Q: What chemical problem does this site on the DUF1905 domain-containing protein from Aureicoccus marinus pose for a nanobody?

A: Exposed tryptophans lie among acidic and basic side chains, so a binder must cover aromatic rings while accommodating both charges. Every structure and outcome here is computed, with nothing measured.

Q: The target is: MTYQFSGKVWKSGENAGWVFVSLPKDIAKEIRKTLQWQEEGWGRMKATAITKHKEWETAIWFDKKQDTYLLPLKAEIRKKAQIELGDIIEVEVKL

The starting nanobody, numbered sequentially rather than by an antibody scheme, is: QVQLVESGGGLVQAGGSLRLSCAASGSTSNIIGMGWYRQAPGKQRELVAVITVTGDEQYADSVEGRSTISSDNAKNTVYLQLSSLKPEDTAVYYCNADILDQDDTFELYEYWGQGTQVTVSS

Predicted structure:
């Protein structure tokens, strides 16, 4: 299953090394409805992500506080794609 | 490589409280979430609580309102405070850590502690 969306790049804390984009809630609801059986542990799901023609293997995690899945953006990918905090990026996620 | 060491289990009377600790060591910078699962005799392992790098806390319905997960990031340690304990809370409690390697790997890993027994007597 493939999902396309736009999302704003954000960071989990001032000194944390984790940078994310959140999936839109309507997409997250569809994922949980149809693919929840693929979730492992506390709600993670393996994924292939694509932005600005850069593709990488990763995972998405369900975050109860935001009521959606979070997609981490690796530092290597952010450097190659020139992604900065606060940017709005277009992302494709394959599950 | 991550190692998890649980402590704080034991025997407690119904209505009592326990605080479980889990210390993580090794390559802890790639931990994206840590938490607790439990397994009672004859049952499948079930989630109890988890805390993530975003500070999100998730609780199983069976312990919501009676448990608090917290972390000490300086010590790479998570705590589970259980209160109002019931005999059905009797189980082996396992610490768990989820790893997403941010460098050169595409692998998700999970690590488990050896477990600590919690026994709640009536």
């Amino acid at each position: 299953m493939t999902y396309q969306f736009s999302g704003k790049v954000w960071k989990s804390g001032e000194n944390a090394g984790w940078v994310f984009v959140s999936l839109p809630k309507d997409i997250a609801k569809e994922i949980r409805k149809t693919l929840q059986w693929q979730e492992e542990g506390w709600g993670r799901m393996k994924a292939t992500a694509i932005t600005k023609h850069k593709e990488w293997e990763t995972a998405i995690w369900f975050d109860k506080k935001q009521d959606t899945y979070l997609l981490p953006l690796k530092a290597e990918i952010r450097k190659k794609a020139q992604i900065e905090l606060g940017d709005i990026i277009e992302v494709e996620v394959k599950l | 490589q991550v190692q998890l060491v649980e402590s704080g289990g034991g025997l407690v009377q119904a209505g009592g409280s326990l605080r479980l600790s889990c210390a993580a060591s090794g390559s802890t910078s790639n931990i994206i979430g840590m938490g607790w699962y439990r397994q009672a005799p004859g049952k499948q392992r079930e989630l109890v609580a988890v805390i993530t790098v975003t500070g999100d806390e998730q609780y199983a319905d069976s312990v919501e309102g009676r448990s608090t997960i917290s972390s000490d990031n300086a010590k790479n340690t998570v705590y589970l405070q259980l209160s109002s304990l019931k005999p059905e809370d009797t189980a082996v409690y396992y610490c768990n850590a989820d790893i997403l390697d941010q460098d050169d790997t595409f692998e998700l890993y999970e690590y488990w502690g050896q477990g600590t027994q919690v026994t709640v007597s009536s």

Would you expect N30->D, E57->T, E107->V and Y109->Q together to loosen its hold?

A: Yes, the predicted hold loosens. Binder N30 and E57 only graze target W18 and K64, and the other two have no steady partner. The variant cannot be placed reliably, and these sparse contacts don't explain why.

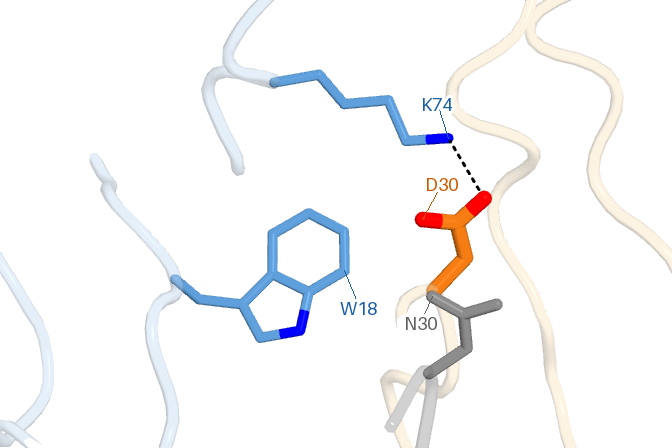
N30->D near target W18 and K74, with the old side chain gray, the new orange and target residues blue. Throughout, dashed lines are the polar contacts of just the one model drawn; the description keeps to bonds found in a majority of the models.

Q: Characterise the effect of D101->T, Q102->D, F106->N and Y109->Q, all in CDR3.

A: Unfavourable: predicted binding suffers. In the baseline, still the starting design, Q102 rests against target W18 and F106 against target E57. Shorter polar replacements may cover less surface, but the variant's placement is uncertain.

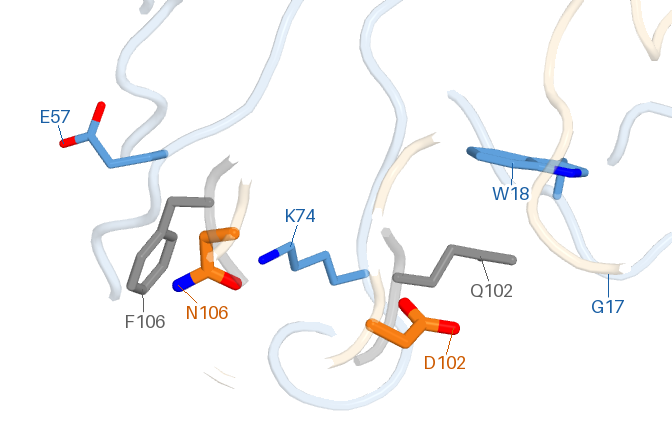
F106->N and Q102->D overlaid on the baseline pose, near target W18, E57 and K74.

Q: If we make V53->Y, F106->A, L108->Y and E110->Y, do we lose affinity?

A: Yes, predicted affinity falls, and no dependable pose emerges. Tyrosines might crowd target W18, which V53 touches, or target R44 and A59, which L108 touches. E110's salt bridge to target R44 also becomes impossible.

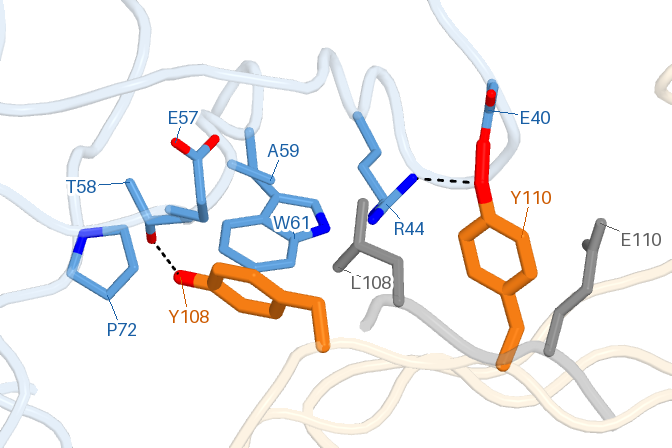
L108->Y and E110->Y near target R44, A59 and W61.

Q: Classify D98->Y with T105->D: enhancing, neutral or detrimental?

A: Detrimental, as modelled, with the pose unresolved. In CDR3, D98 hydrogen-bonds to target W42 and pairs with target R44, whereas T105 only brushes target K74. The lost charge pair is the likelier cause, though it isn't isolated.

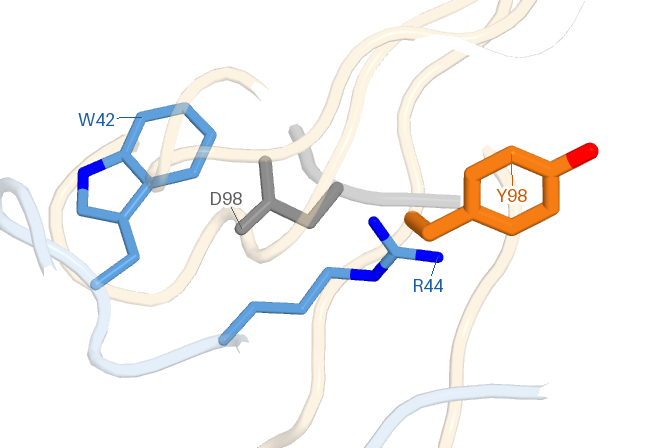
D98->Y beside target W42 and R44.

Q: Should G33->F, V50->Y, D98->W and F106->Y loosen the hold?

A: Yes, it is predicted to loosen. Binder G33, V50 and D98 all border target W42, so three large rings may overfill that space. No reliable pose is available to check.

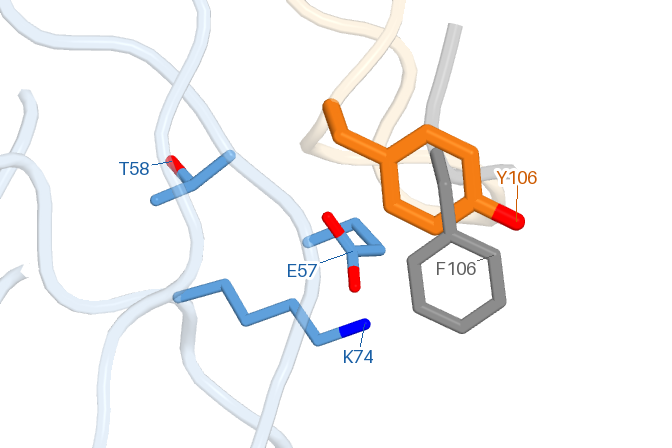
F106->Y near target E57, T58 and K74.

Q: How would you characterise I31->A, V50->T, V53->R and D56->M?

A: Unfavourable in the prediction, with uncertain placement. The CDR2 valines meet target W42 and W18, and both turn polar. Methionine also lacks the carboxylate of D56, a residue that hydrogen-bonds to the backbone of target K64 and K65.

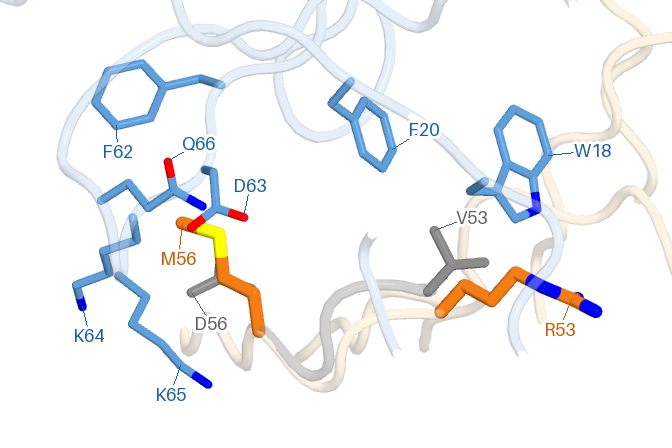
D56->M and V53->R overlaid on the baseline pose, near target W18, D63, K64 and K65.

Q: Does E110->S alone cost affinity?

A: Yes, computed affinity falls and the pose becomes doubtful. Serine is short and neutral, so it cannot replace E110's salt bridge to target R44, suggesting that this pair matters.

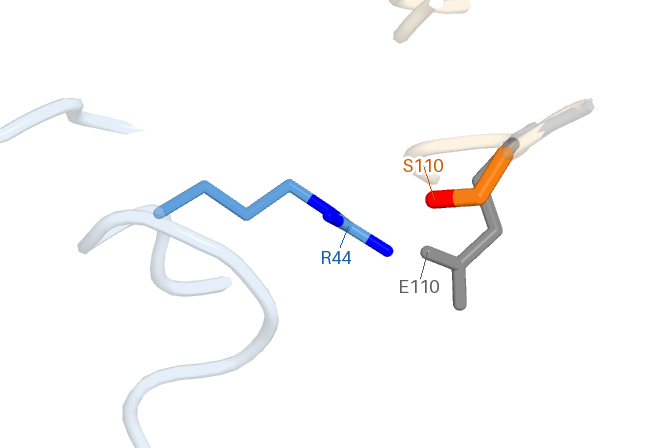
E110->S overlaid on the baseline pose, beside target R44.

Q: Is Q102->F enhancing, neutral or detrimental?

A: Detrimental, by prediction. Q102 lies against target W18, where stacking another ring seems plausible, yet no settled pose results. Phenylalanine may be too bulky or nonpolar here.

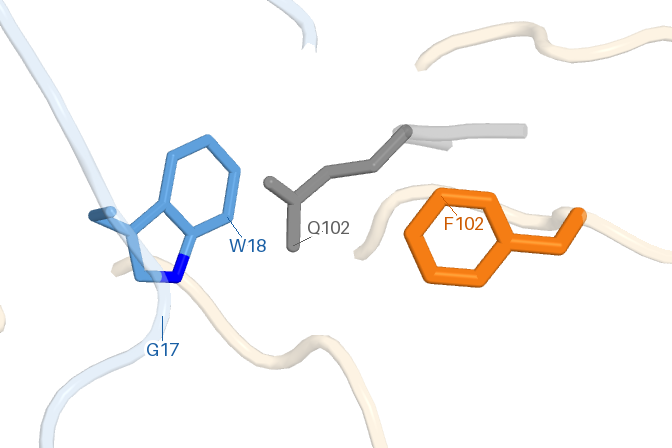
Q102->F overlaid on the baseline pose, near target G17 and W18.

Q: Would you expect Q58->E with F106->N to loosen the hold?

A: Yes, the modelled hold loosens, leaving the pose unclear. Binder Q58 hydrogen-bonds to the backbone of target F62, and glutamate cannot donate such a bond. F106's ring also leaves target E57, so the cause is ambiguous.

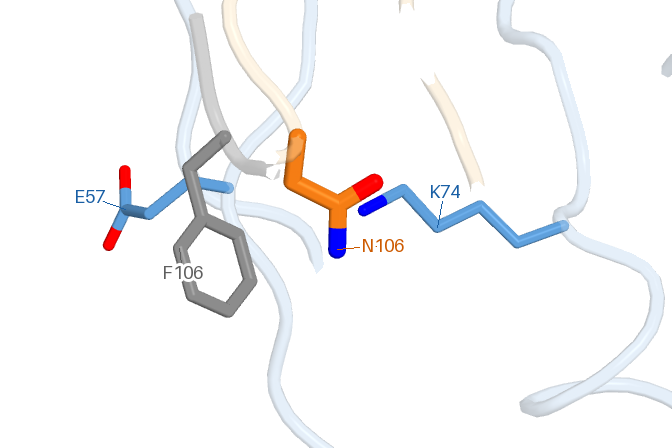
F106->N overlaid on the baseline pose, near target E57 and K74.

Q: Characterise N30->D, D104->S, F106->N and E107->V together.

A: Favourable: predicted binding improves greatly, and this becomes the baseline. Binder D104 sits close to target E76, and serine plausibly relieves that repulsion. N106 touches target E57 only lightly, D30 and V107 add no firm contact, and L108 gains target W61. The other three swaps also occur in weaker variants, which points towards D104->S without isolating it.

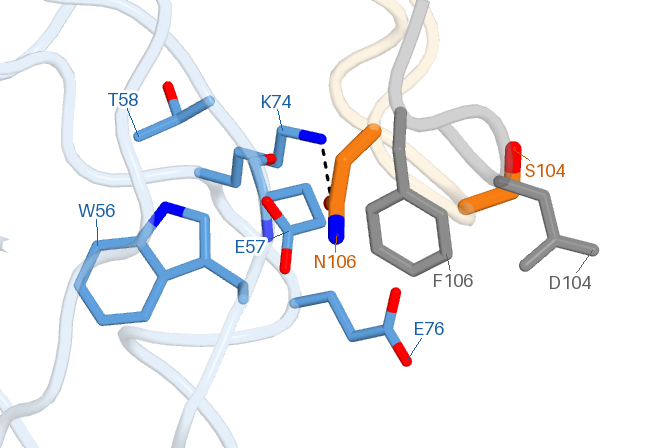
F106->N and D104->S near target E57, K74 and E76.

Q: If we add D101->T, do we lose affinity?

A: No, predicted affinity rises sharply, and the swap is kept. Either residue only skims target K74, but the backbone of binder S104 now hydrogen-bonds to target E76. Shedding another negative charge may let CDR3 settle beside that glutamate.

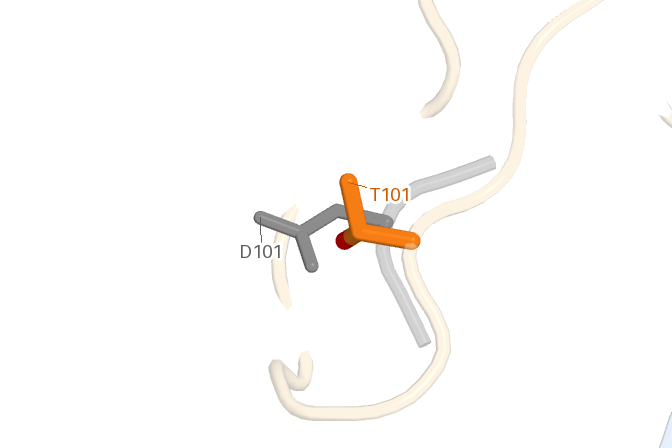
D101->T, with no target residue close enough to draw.

Q: Classify the effect of T54->S.

A: Strongly detrimental in the model, with no trustworthy pose. In CDR2, T54 hydrogen-bonds to target D63 and nestles against target W10 and F20. Serine keeps the hydroxyl, so the missing methyl probably matters for packing or loop shape.

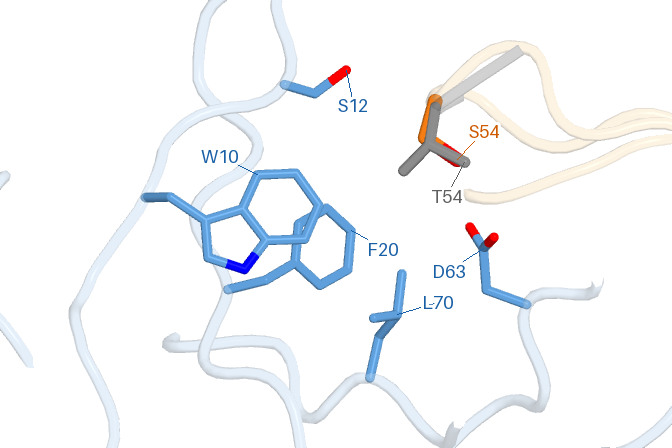
T54->S overlaid on the baseline pose, near target W10, F20 and D63.

Q: Would D30->E, G55->N, D98->H and S104->N loosen the hold?

A: Yes, the predicted hold loosens greatly and placement is unreliable. Binder D98 now pairs with target R44 and hydrogen-bonds to target W61. Histidine forfeits its negative charge, although the other swaps may contribute.

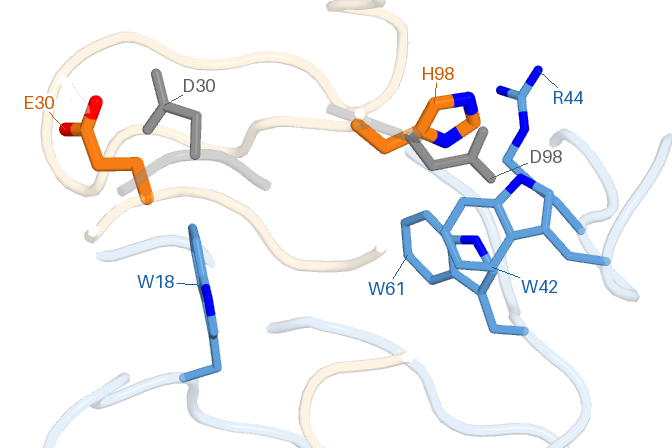
D98->H and D30->E near target W18, W42, R44 and W61.

Q: Characterise E57->T with Q102->S.

A: Favourable: predicted binding improves, and both join the baseline. Binder T57 makes a backbone hydrogen bond to target K64, which the glutamate only grazed. Q102 bonds to the backbone of target A75, whereas S102 bonds to target E76, a natural partner for a hydroxyl. Binder D30 also gains a salt bridge to target K74, while I32 and V53 lose touch with target F20. Neither swap can claim sole credit.

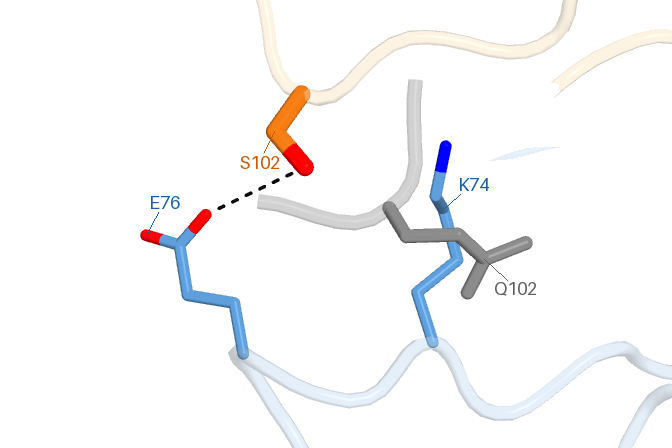
Q102->S near target K74 and E76, with the old binder overlaid on the new pose.

Q: Do D56->E and T57->V cost affinity?

A: Yes, computed affinity falls steeply. Both CDR2 positions lose their hydrogen bonds to target K64, and the longer acid remains close to target D63. Binder S102 also loses its bond to target E76, suggesting the disturbance spreads.

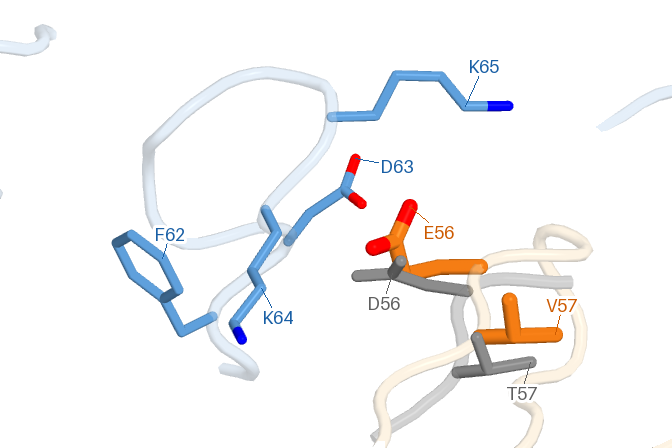
D56->E and T57->V near target D63, K64 and K65.

Q: How do you classify V107->T?

A: Strongly detrimental, as predicted, with the pose in doubt. Binder V107 now lies against target E57 and T58. Threonine has nearly the same shape, so the cost may come from burying a hydroxyl in place of a methyl.

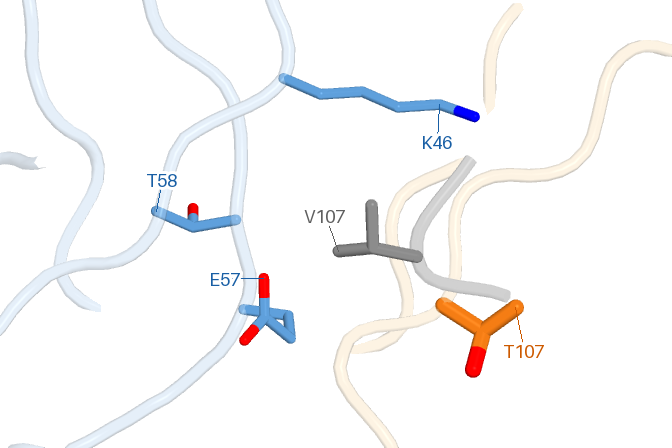
V107->T overlaid on the baseline pose, near target K46, E57 and T58.

Q: Would you expect G33->M with V53->W to loosen the hold?

A: Yes, the predicted hold loosens greatly. In CDR1, M33 reaches target R44 and W61, while binder W53 keeps target W18 and trades W61 for L70. The pose shifts, however: I32 and Y37 lose target W42, and D30 loses target K74. The added bulk seems to displace existing contacts.

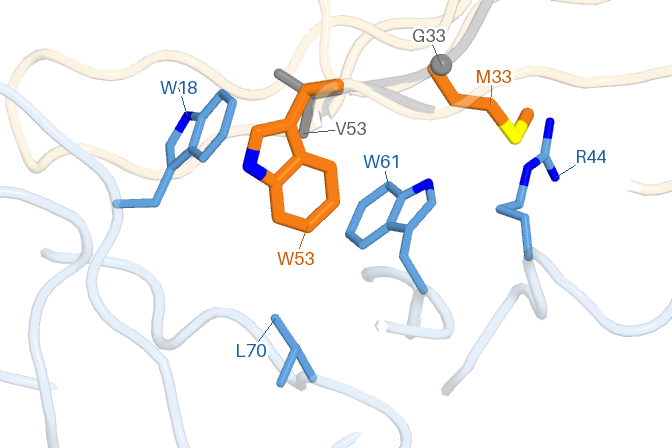
V53->W and G33->M near target W18, R44, W61 and L70, with the old binder overlaid on the new pose.

Q: Which design is best overall?

A: The one carrying N30->D, E57->T, D101->T, Q102->S, D104->S, F106->N and E107->V. It has a confidently modelled interface and is predicted to bind far better than the start.

Its sequence is: QVQLVESGGGLVQAGGSLRLSCAASGSTSDIIGMGWYRQAPGKQRELVAVITVTGDTQYADSVEGRSTISSDNAKNTVYLQLSSLKPEDTAVYYCNADILTSDSTNVLYEYWGQGTQVTVSS

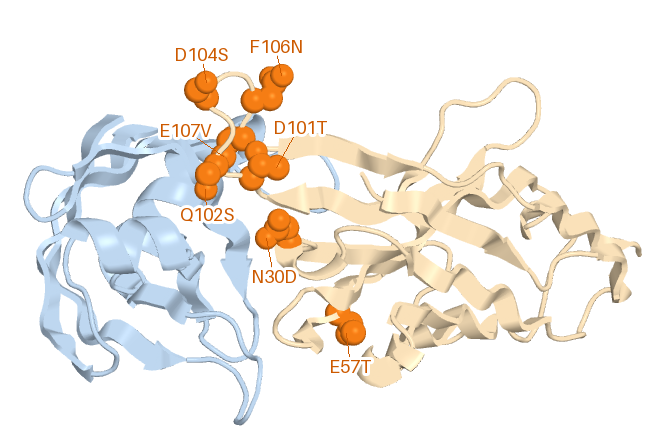
The final complex, target pale blue and binder pale orange, with changed side chains as orange spheres.

Q: What does this target want from a binder?

A: The predictions favour modest aliphatic side chains against its tryptophans: binder I32, L47, V50, V53 and L100 cover target W18, W42 and W61, while V107 and L108 lie along the target strand from E57 to A59. They favour acids at binder 98 and 110 for target R44, with D30 facing target K74. CDR2 suits T54 beside target F20 and D63, and D56 and T57 bonding to target K64. Near target E76, they favour small, neutral polar residues at binder 101, 102 and 104.

They argue against acids on that stretch of CDR3, new aromatic bulk around the tryptophans, and removing either partner of target R44. Even conservative swaps at binder 54 and 107 carry a large predicted cost.